The target is a pentapeptide repeat protein from cyanobacteria, or possibly one domain of it: MNGSKPDLKNRLLIARECIGCDLENVDLQQLDLEGVNLEKANLQHANLHETNLNKANLKNANLQQTRLTEAQLKQANLTKANLFEANLSQSNLEEAILQEANLINTNLNKSIIKNANLYKALLTGSKLSNANLEGANLEQADLSTYEELPTLLNRTNLNKANLKQSDLEGAWLVKAQLIEANLQQSNLKYANLKEANLAGSNLKESKLNYAILDKVNFCGTMMENGAISLKGCSVQGIYDFSPINHRKHHSSRRHFN

The starting design is an 89-residue minibinder: MALSEKKQAAVDAFIELLKRRGYRLGEYRSYDFGDRPYEYLEFEHGGVTIDVAVIERRRRDDRDRLVRVLTFVADFSDRDPETFDVELD

Folding the sequences together gives this model.
């Protein structure tokens, strides 16, 4: 039985759980809710500014239009959570589970999303500029347009991220860092990669039709046809003029790139 | 006013707005992908950069009619992005 909003808030604070509770519009800002169980809770329009939700269970929760600015969500379980139009700017989602979450039109600017699991997440129209997604799993995520407006990933750290089979059509990745990222079979049609760093990344079988590639660093990048690019490598890094030691077998490339 | 002239006037007005706020226009590039033309503007002031997409798109107005708009998506290096629409119809 759902009680009044103040009663449910007290239940959450005392029992550390409120499964399926109606917490719409509730003010939970700056609280310590670490490890709480809010599975299937309705938190639409709630205020969770600066709230500690580390390790919280938010699986299947309704977080539409929730204020989660500066929230701590490390290792939180947000599997299939609805975060449509939520504000997560400057939040910490390190190692969070966001598999199949609805993050459409979500503000994630300047957030920390390192090593998070975003497998099959819906991120269309989301704002991820200046966010840190290093090592995140974005396999099969949808980062394409929402109502013709691009997903914003400008200056985002995507180093070592898994973007295999992701949809980045029309996304903006201006000055994004994608060093050693896996972009195999991704859709980058119409994406703006101006000044992005793709060094060591893997673009095999990706689609790059109409992508903006001005000043992209492709050093060591596996291109869509499987060839390794040297575009963007320094001249000194391409040539090794050190003396060859006198041995029967020359090492392959330890001295030559 | 012809549609192309309306677009250019909107772009020029947006450039003037940011210049009056102290931003300096850096790069201005036009991309013509046939069915997806858009323009890219870069501004800078005091270490803050703005990357602006100028996108012709359709949206529904208050009367649920599709109208053509020129949308400026201004993505700031130091704060949340802002979106501005100028109706073309």
């Amino acid at each position: 039985m759902n009680g009044s909003k103040p009663d449910l808030k007290n239940r959450l604070l005392i029992a550390r759980e409120c499964i399926g509770c109606d917490l719409e519009n509730v003010d939970l800002q700056q609280l310590d809710l670490e490890g709480v169980n809010l599975e299937k809770a309705n938190l639409q329009h709630a205020n969770l500014h600066e709230t500690n939700l580390n390790k919280a269970n938010l699986k299947n929760a309704n977080l539409q239009q929730t204020r989660l600015t500066e929230a701590q969500l490390k290792q939180a379980n947000l599997t299939k959570a609805n975060l449509f139009e939520a504000n997560l700017s400057q939040s910490n989602l390190e190692e969070a589970i966001l598999q199949e979450a609805n993050l459409i039109n979500t503000n994630l600017n300047k957030s920390i999303i390192k090593n998070a699991n975003l497998y099959k997440a819906l991120l269309t129209g989301s704002k991820l500029s200046n966010a840190n997604l290093e090592g995140a799993n974005l396999e099969q995520a949808d980062l394409s347009t929402y109502e013709e407006l691009p997903t914003l990933l400008n200056r985002t750290n995507l180093n070592k991220a898994n973007l295999k089979q992701s949809d980045l059509e029309g996304a903006w990745l201006v000055k994004a860092q994608l060093i050693e990222a896996n972009l195999q079979q991704s859709n980058l049609k119409y994406a703006n990669l101006k000044e992005a760093n793709l060094a060591g990344s893997n673009l095999k079988e990706s689609k790059l039709n109409y992508a903006i590639l001005d000043k992209v660093n492709f050093c060591g990048t596996m291109m869509e046809n499987g060839a390794i690019s040297l575009k963007g490598c320094s001249v000194q890094g391409i040539y090794d003029f050190s003396p060859i030691n006198h041995r029967k077998h020359h090492s392959s490339r330890r001295h030559f790139n | 006013m012809a549609l192309s002239e309306k677009k250019q006037a909107a772009v020029d007005a947006f450039i003037e707005l940011l210049k009056r706020r102290g931003y300096r226009l850096g790069e201005y590039r036009s991309y013509d992908f046939g069915d997806r033309p858009y323009e890219y503007l870069e501004f800078e002031h005091g270490g803050v950069t703005i990357d602006v997409a100028v996108i012709e798109r359709r949206r529904r107005d208050d009367r649920d009619r599709l109208v053509r708009v020129l949308t400026f998506v201004a993505d700031f290096s130091d704060r949340d992005p802002e979106t501005f629409d100028v109706e073309l119809d």

The site spreads across the target's loops. It includes aromatic and hydrophobic residues (L149, P150, L152, W172, Y190, Y210, I212), polar ones (S89, N107, S129, N130, N154) and charged ones (E148, R155, K175, K194, D214). The binder meets it with four strands and a loop. Residues numbered 89 and up in what follows are the target's, and lower numbers are the binder's. All structures and binding changes here are computed, and none is measured.

The first variant, R29Q+A53M, is predicted to boost binding. On strand 3, the binder's A53 touches only the target's W172, whereas the longer, flexible methionine also reaches P150. On strand 1, glutamine gives up R29's salt bridge to D214. Elsewhere, D51 gains a salt bridge to K175, while I55 and D75 lose some packing. Better filling of the space between P150 and W172 may explain the gain, though neither swap is tested alone. Both enter the running best.

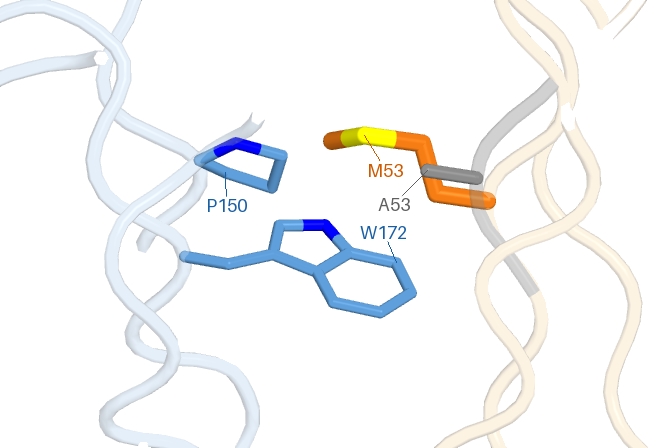
A53M beside the target's P150 and W172, with the old side chain in gray, the new one in orange and target residues in blue. These views use one predicted model apiece and draw its polar contacts as dashes; the text follows the consensus of the predictions, so the two can differ.

With E56R+F76N, predicted binding is sharply reduced. Position 56 only grazes the target's E148 with either charge. On strand 4, F76 hydrogen-bonds to R155 through its backbone, and asparagine loses that bond, while neighboring S77 stops packing against R155. The phenylalanine may help hold this stretch in position. Neither swap is kept.

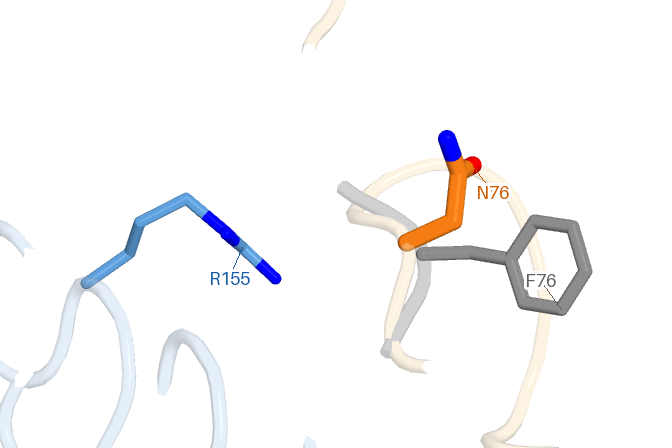
F76N next to the target's R155.

V73A+D75L+D80N is predicted to be very harmful, and the binder cannot be placed on the target with any confidence. In the running best, V73 rests on L152, D75 hydrogen-bonds to S129 and N154 and pairs with R155, and the loop's D80 hydrogen-bonds to S89 and N107. Leucine's side chain cannot make D75's polar bonds, which makes it a likely suspect, but there is no reliable structure to check.

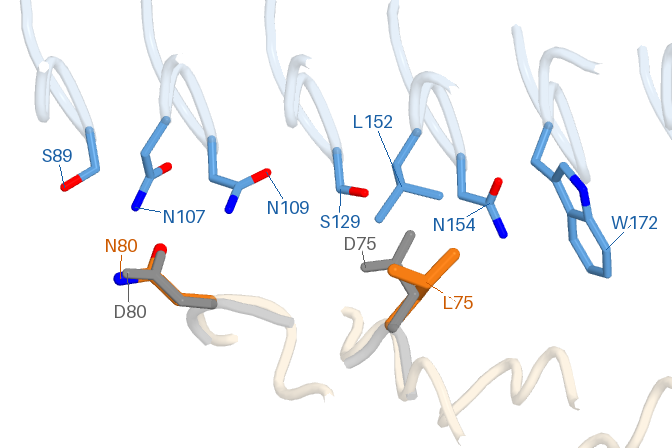
D75L and D80N, with target residues including S89, N107, S129 and N154.

E27D+D78R is predicted to diminish binding. The binder's E27 forms salt bridges with K194 and K215, and the shorter aspartate keeps only K194. Position 78 bonds to K110 through its backbone either way, although arginine brings a positive charge near that lysine. D51 also loses its bridge to K175. Less favorable charge pairing could account for the drop, and the running best stands.

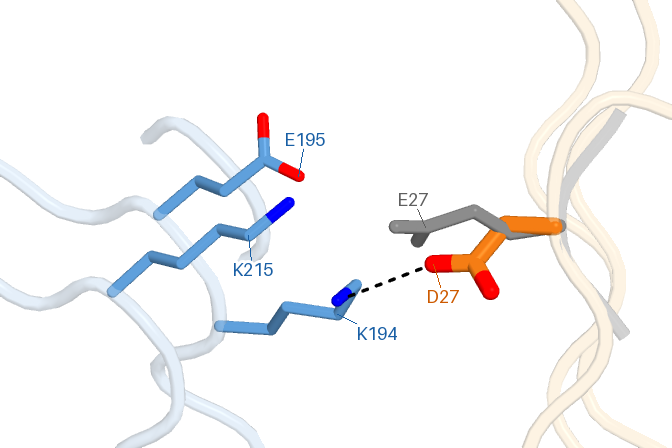
E27D among the target's K194, E195 and K215.

Predicted binding is greatly reduced by F33M+P81L. The ring of F33 lies against the target's Y190, Y210 and I212, and methionine loses Y210. Leucine at 81 keeps proline's contacts with K127 and L152, and R58 even gains bonds to E148. The contacts alone hardly explain so large a fall. Losing a flat ring or a loop-stiffening proline may matter, and both original residues stay.

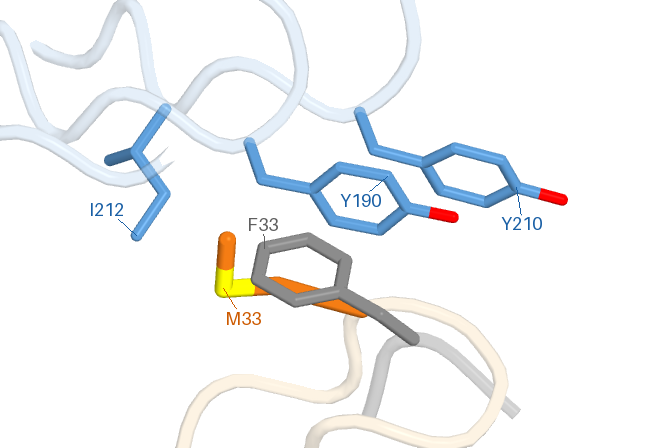
F33M against the target's Y190, Y210 and I212.

Y38D+M53W+F76P is also predicted to diminish binding substantially. On strand 2, Y38 packs against I212, whereas aspartate finds no lasting partner. Tryptophan at 53 keeps W172 but trades P150 for N192 and I212. Proline at 76 preserves the backbone bond to R155, though it generally fits poorly in a strand. R36 and D80 lose contacts too, so the damage has several possible sources. The variant is set aside.

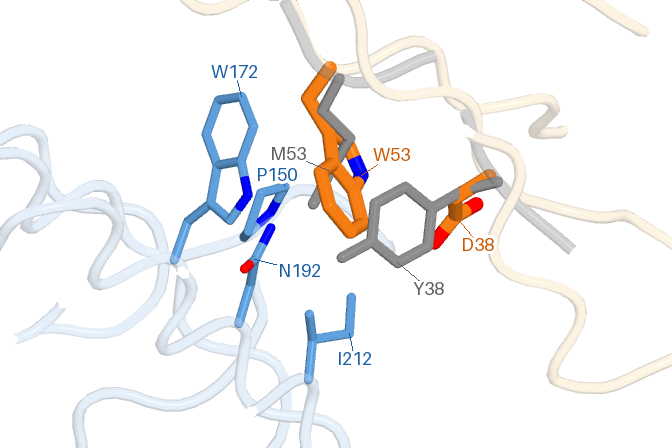
M53W and Y38D near the target's P150, W172, N192 and I212.

The pair D32P+T83I is predicted to boost binding strongly. Neither original residue has a stable contact with the target. Proline on strand 1 now packs against Y190, and isoleucine on strand 5 brushes K127 and L149. F33 moves from Y190 and Y210 to T145 and G170, R36 pairs with E148, and Y31 loses its hydrogen bond to D214. Proline rings sit well on aromatic faces, so this repacking is a plausible source of the gain, although T83I may contribute. Both swaps are carried forward.

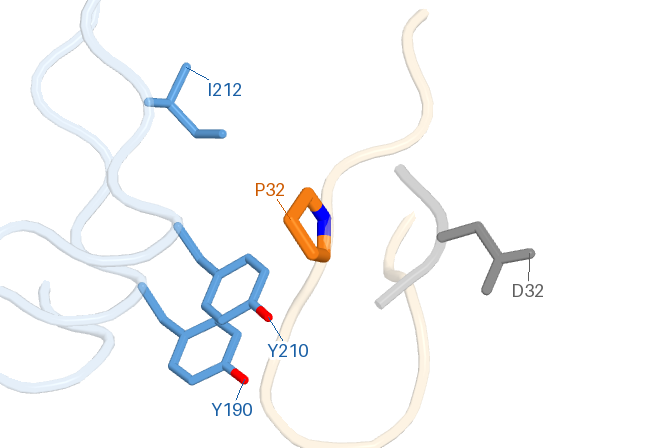
D32P with the target's Y190, Y210 and I212, the old binder overlaid on the new pose.

For P32R+D75E, predicted binding is heavily reduced. Arginine makes only glancing contact with Y190, where proline packed. Glutamate at 75 keeps the hydrogen bond to S129 but loses the one to N154 and the salt bridge to R155. The whole binder shifts, and D80 lets go of S89 and N107. Charge alone seems insufficient at 75, where an extra carbon may spoil the geometry. P32 and D75 remain.

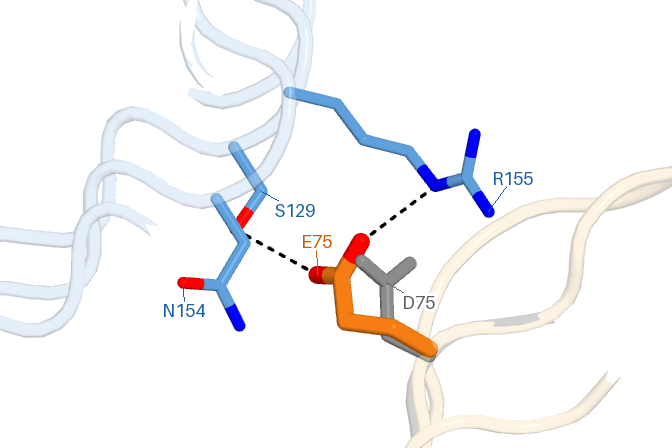
D75E with the target's S129, N154 and R155, the old binder overlaid on the new pose.

R36K+T49E+D51N is predicted to be helpful. Lysine at 36 preserves the salt bridge to the target's E148. On strand 3, T49 scarcely reaches K175, but glutamate forms a salt bridge with it as E42 loses its own. Asparagine at 51 exchanges the salt bridge to R155 for a hydrogen bond and still packs against W172, and F76 adds a backbone bond to N130. A neutral residue may sit more comfortably between the acidic E49 and the tryptophan ring. All three swaps join the running best.

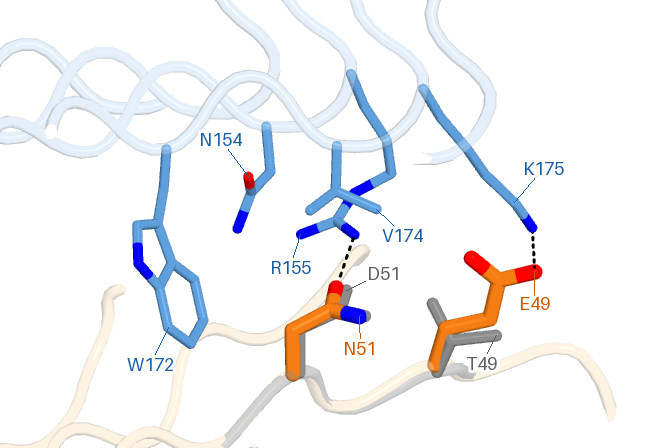
D51N and T49E near the target's R155, W172 and K175.

E27D+Y38R+N51D is predicted to be highly harmful. By now Y38 both packs against and hydrogen-bonds to W172, while arginine only skims the nearby surface. Aspartate at 27 keeps the bridge to K194, and aspartate at 51 restores the one to R155. P32 comes away from Y190 and Y210, and F33 from T145. The regained salt bridge apparently cannot offset the disturbed packing, and nothing is kept.

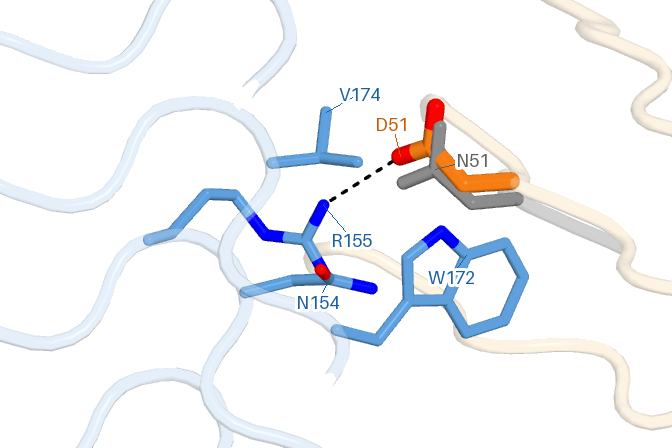
N51D beside the target's N154, R155, W172 and V174.

E27D+Y38N+M53F brings a large reduction in predicted binding. D27 again pairs with K194, but asparagine at 38 loses hold of W172, and phenylalanine at 53 touches W172 without P150. P32 again leaves the target's tyrosines. Both aromatic replacements at 53 have now lost P150, suggesting that methionine's flexibility suits this gap. The running best is unchanged.

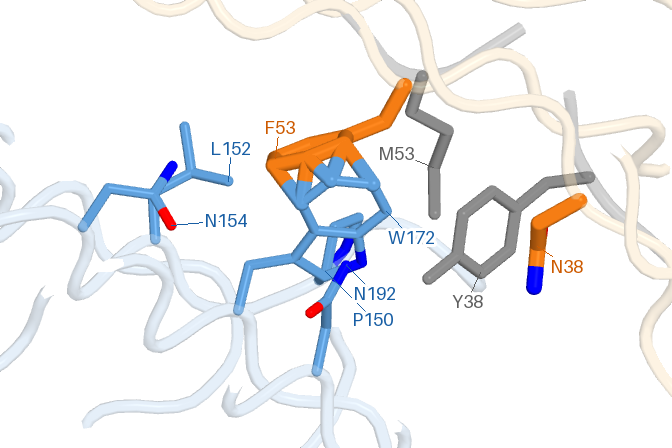
M53F and Y38N, with target residues including P150, W172 and N192.

Restoring two starting residues with E49T+M53A is predicted to diminish binding. Threonine gives up the salt bridge to K175, alanine keeps W172 but falls short of P150, and Y38 loses its hydrogen bond to W172. This supports the value of the longer side chains as a pair, without showing which matters more. E49 and M53 stay.

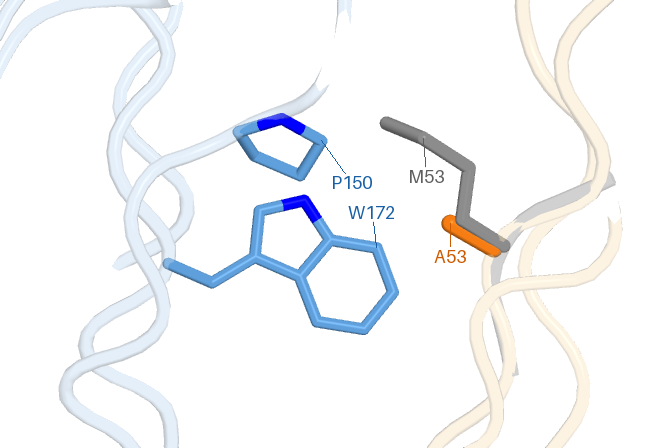
M53A by the target's P150 and W172.

F33M+N51D+D75N is predicted to harm binding severely. Methionine at 33 leaves T145 and G170 for P150. D51 pairs with R155 but no longer packs against W172. Asparagine at 75 is close to aspartate in shape and keeps the bond to S129, yet loses the N154 hydrogen bond and the R155 salt bridge. F76 and D80 lose hydrogen bonds as well. Together with D75E, this hints that position 75 needs both short reach and negative charge. None of the three is adopted.

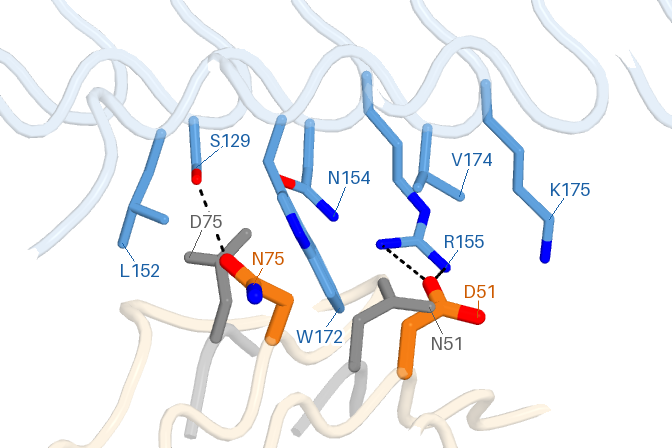
D75N and N51D, with target residues including S129, N154, R155 and W172.

With G34I+Y38F+S77Q, predicted binding is much reduced. The binder's G34 lightly touches Y190, and isoleucine makes no lasting contact. Phenylalanine at 38 packs against W172 and I212 but lacks the hydroxyl to hydrogen-bond with W172. Glutamine at 77 stays on R155 and adds a backbone bond to N130. P32 loses Y190 and Y210 as F33 moves back onto them. The missing hydroxyl, or a bulky residue in a loop that may need glycine, could be responsible. These swaps are dropped.

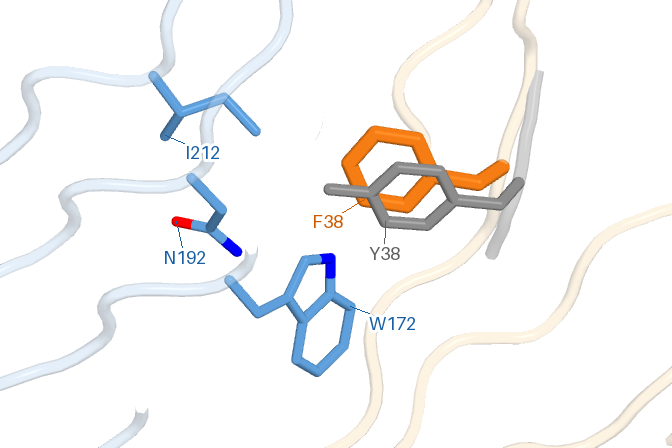
Y38F near the target's W172, N192 and I212.

Q29L+S77E+D80S is predicted to diminish binding markedly. Leucine loses Q29's faint contact with D214, and glutamate at 77 packs against R155 as serine did, without gaining a salt bridge. The shorter serine at 80 loses the hydrogen bonds to S89 and N107, which may loosen the loop. N51's packing on W172 and F76's bond to N130 also disappear, and the running best holds.

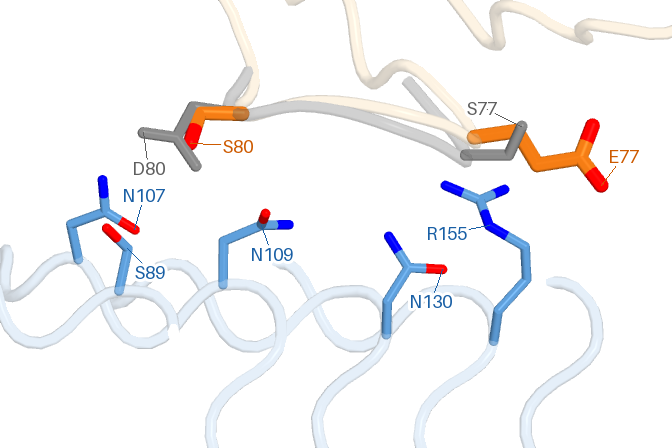
D80S and S77E, with target residues including S89, N107, N130 and R155.

The best design overall carries R29Q+D32P+R36K+T49E+D51N+A53M+T83I. Its interface is modelled with confidence, and its predicted binding is greatly improved over the start: MALSEKKQAAVDAFIELLKRRGYRLGEYQSYPFGDKPYEYLEFEHGGVEINVMVIERRRRDDRDRLVRVLTFVADFSDRDPEIFDVELD

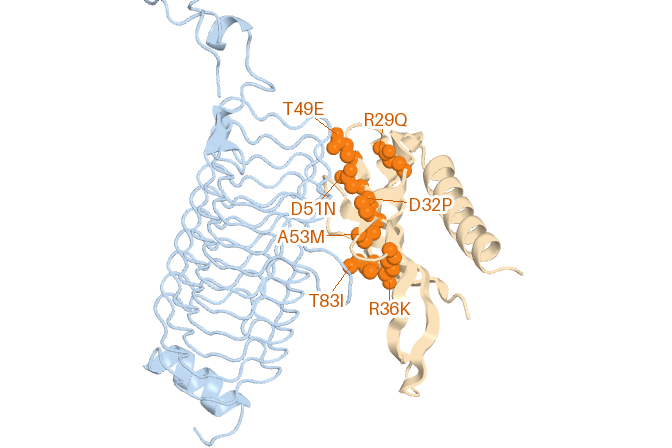
The final complex, with the target in pale blue, the binder in pale orange and side chains that differ from the start as orange spheres.

Because the swaps always come in groups, the preferences at single positions are inferences. On the target's aromatic surface, the predictions favor a binder with proline at 32 against Y190 and Y210, followed by phenylalanine at 33 and glycine at 34. Around W172, they favor tyrosine at 38 for its ring and hydroxyl, a neutral amide at 51 that also bonds to R155, and a flexible methionine at 53 that reaches P150.

On the polar side, they favor aspartate at 75 for S129, N154 and R155, phenylalanine at 76 with its backbone bonded to the target, and aspartate at 80 for S89 and N107. Glutamates at 27 and 49 suit the target's K194 and K175, and a positive residue at 36 suits E148.

The predictions argue against shrinking position 53 or making it aromatic, replacing Y38, and changing the length or charge of D75. They also caution against gaining a salt bridge at the cost of packing, since the designs with the best predicted binding keep close contact with the target's rings while preserving the hydrogen bonds from strand 4 and its loop.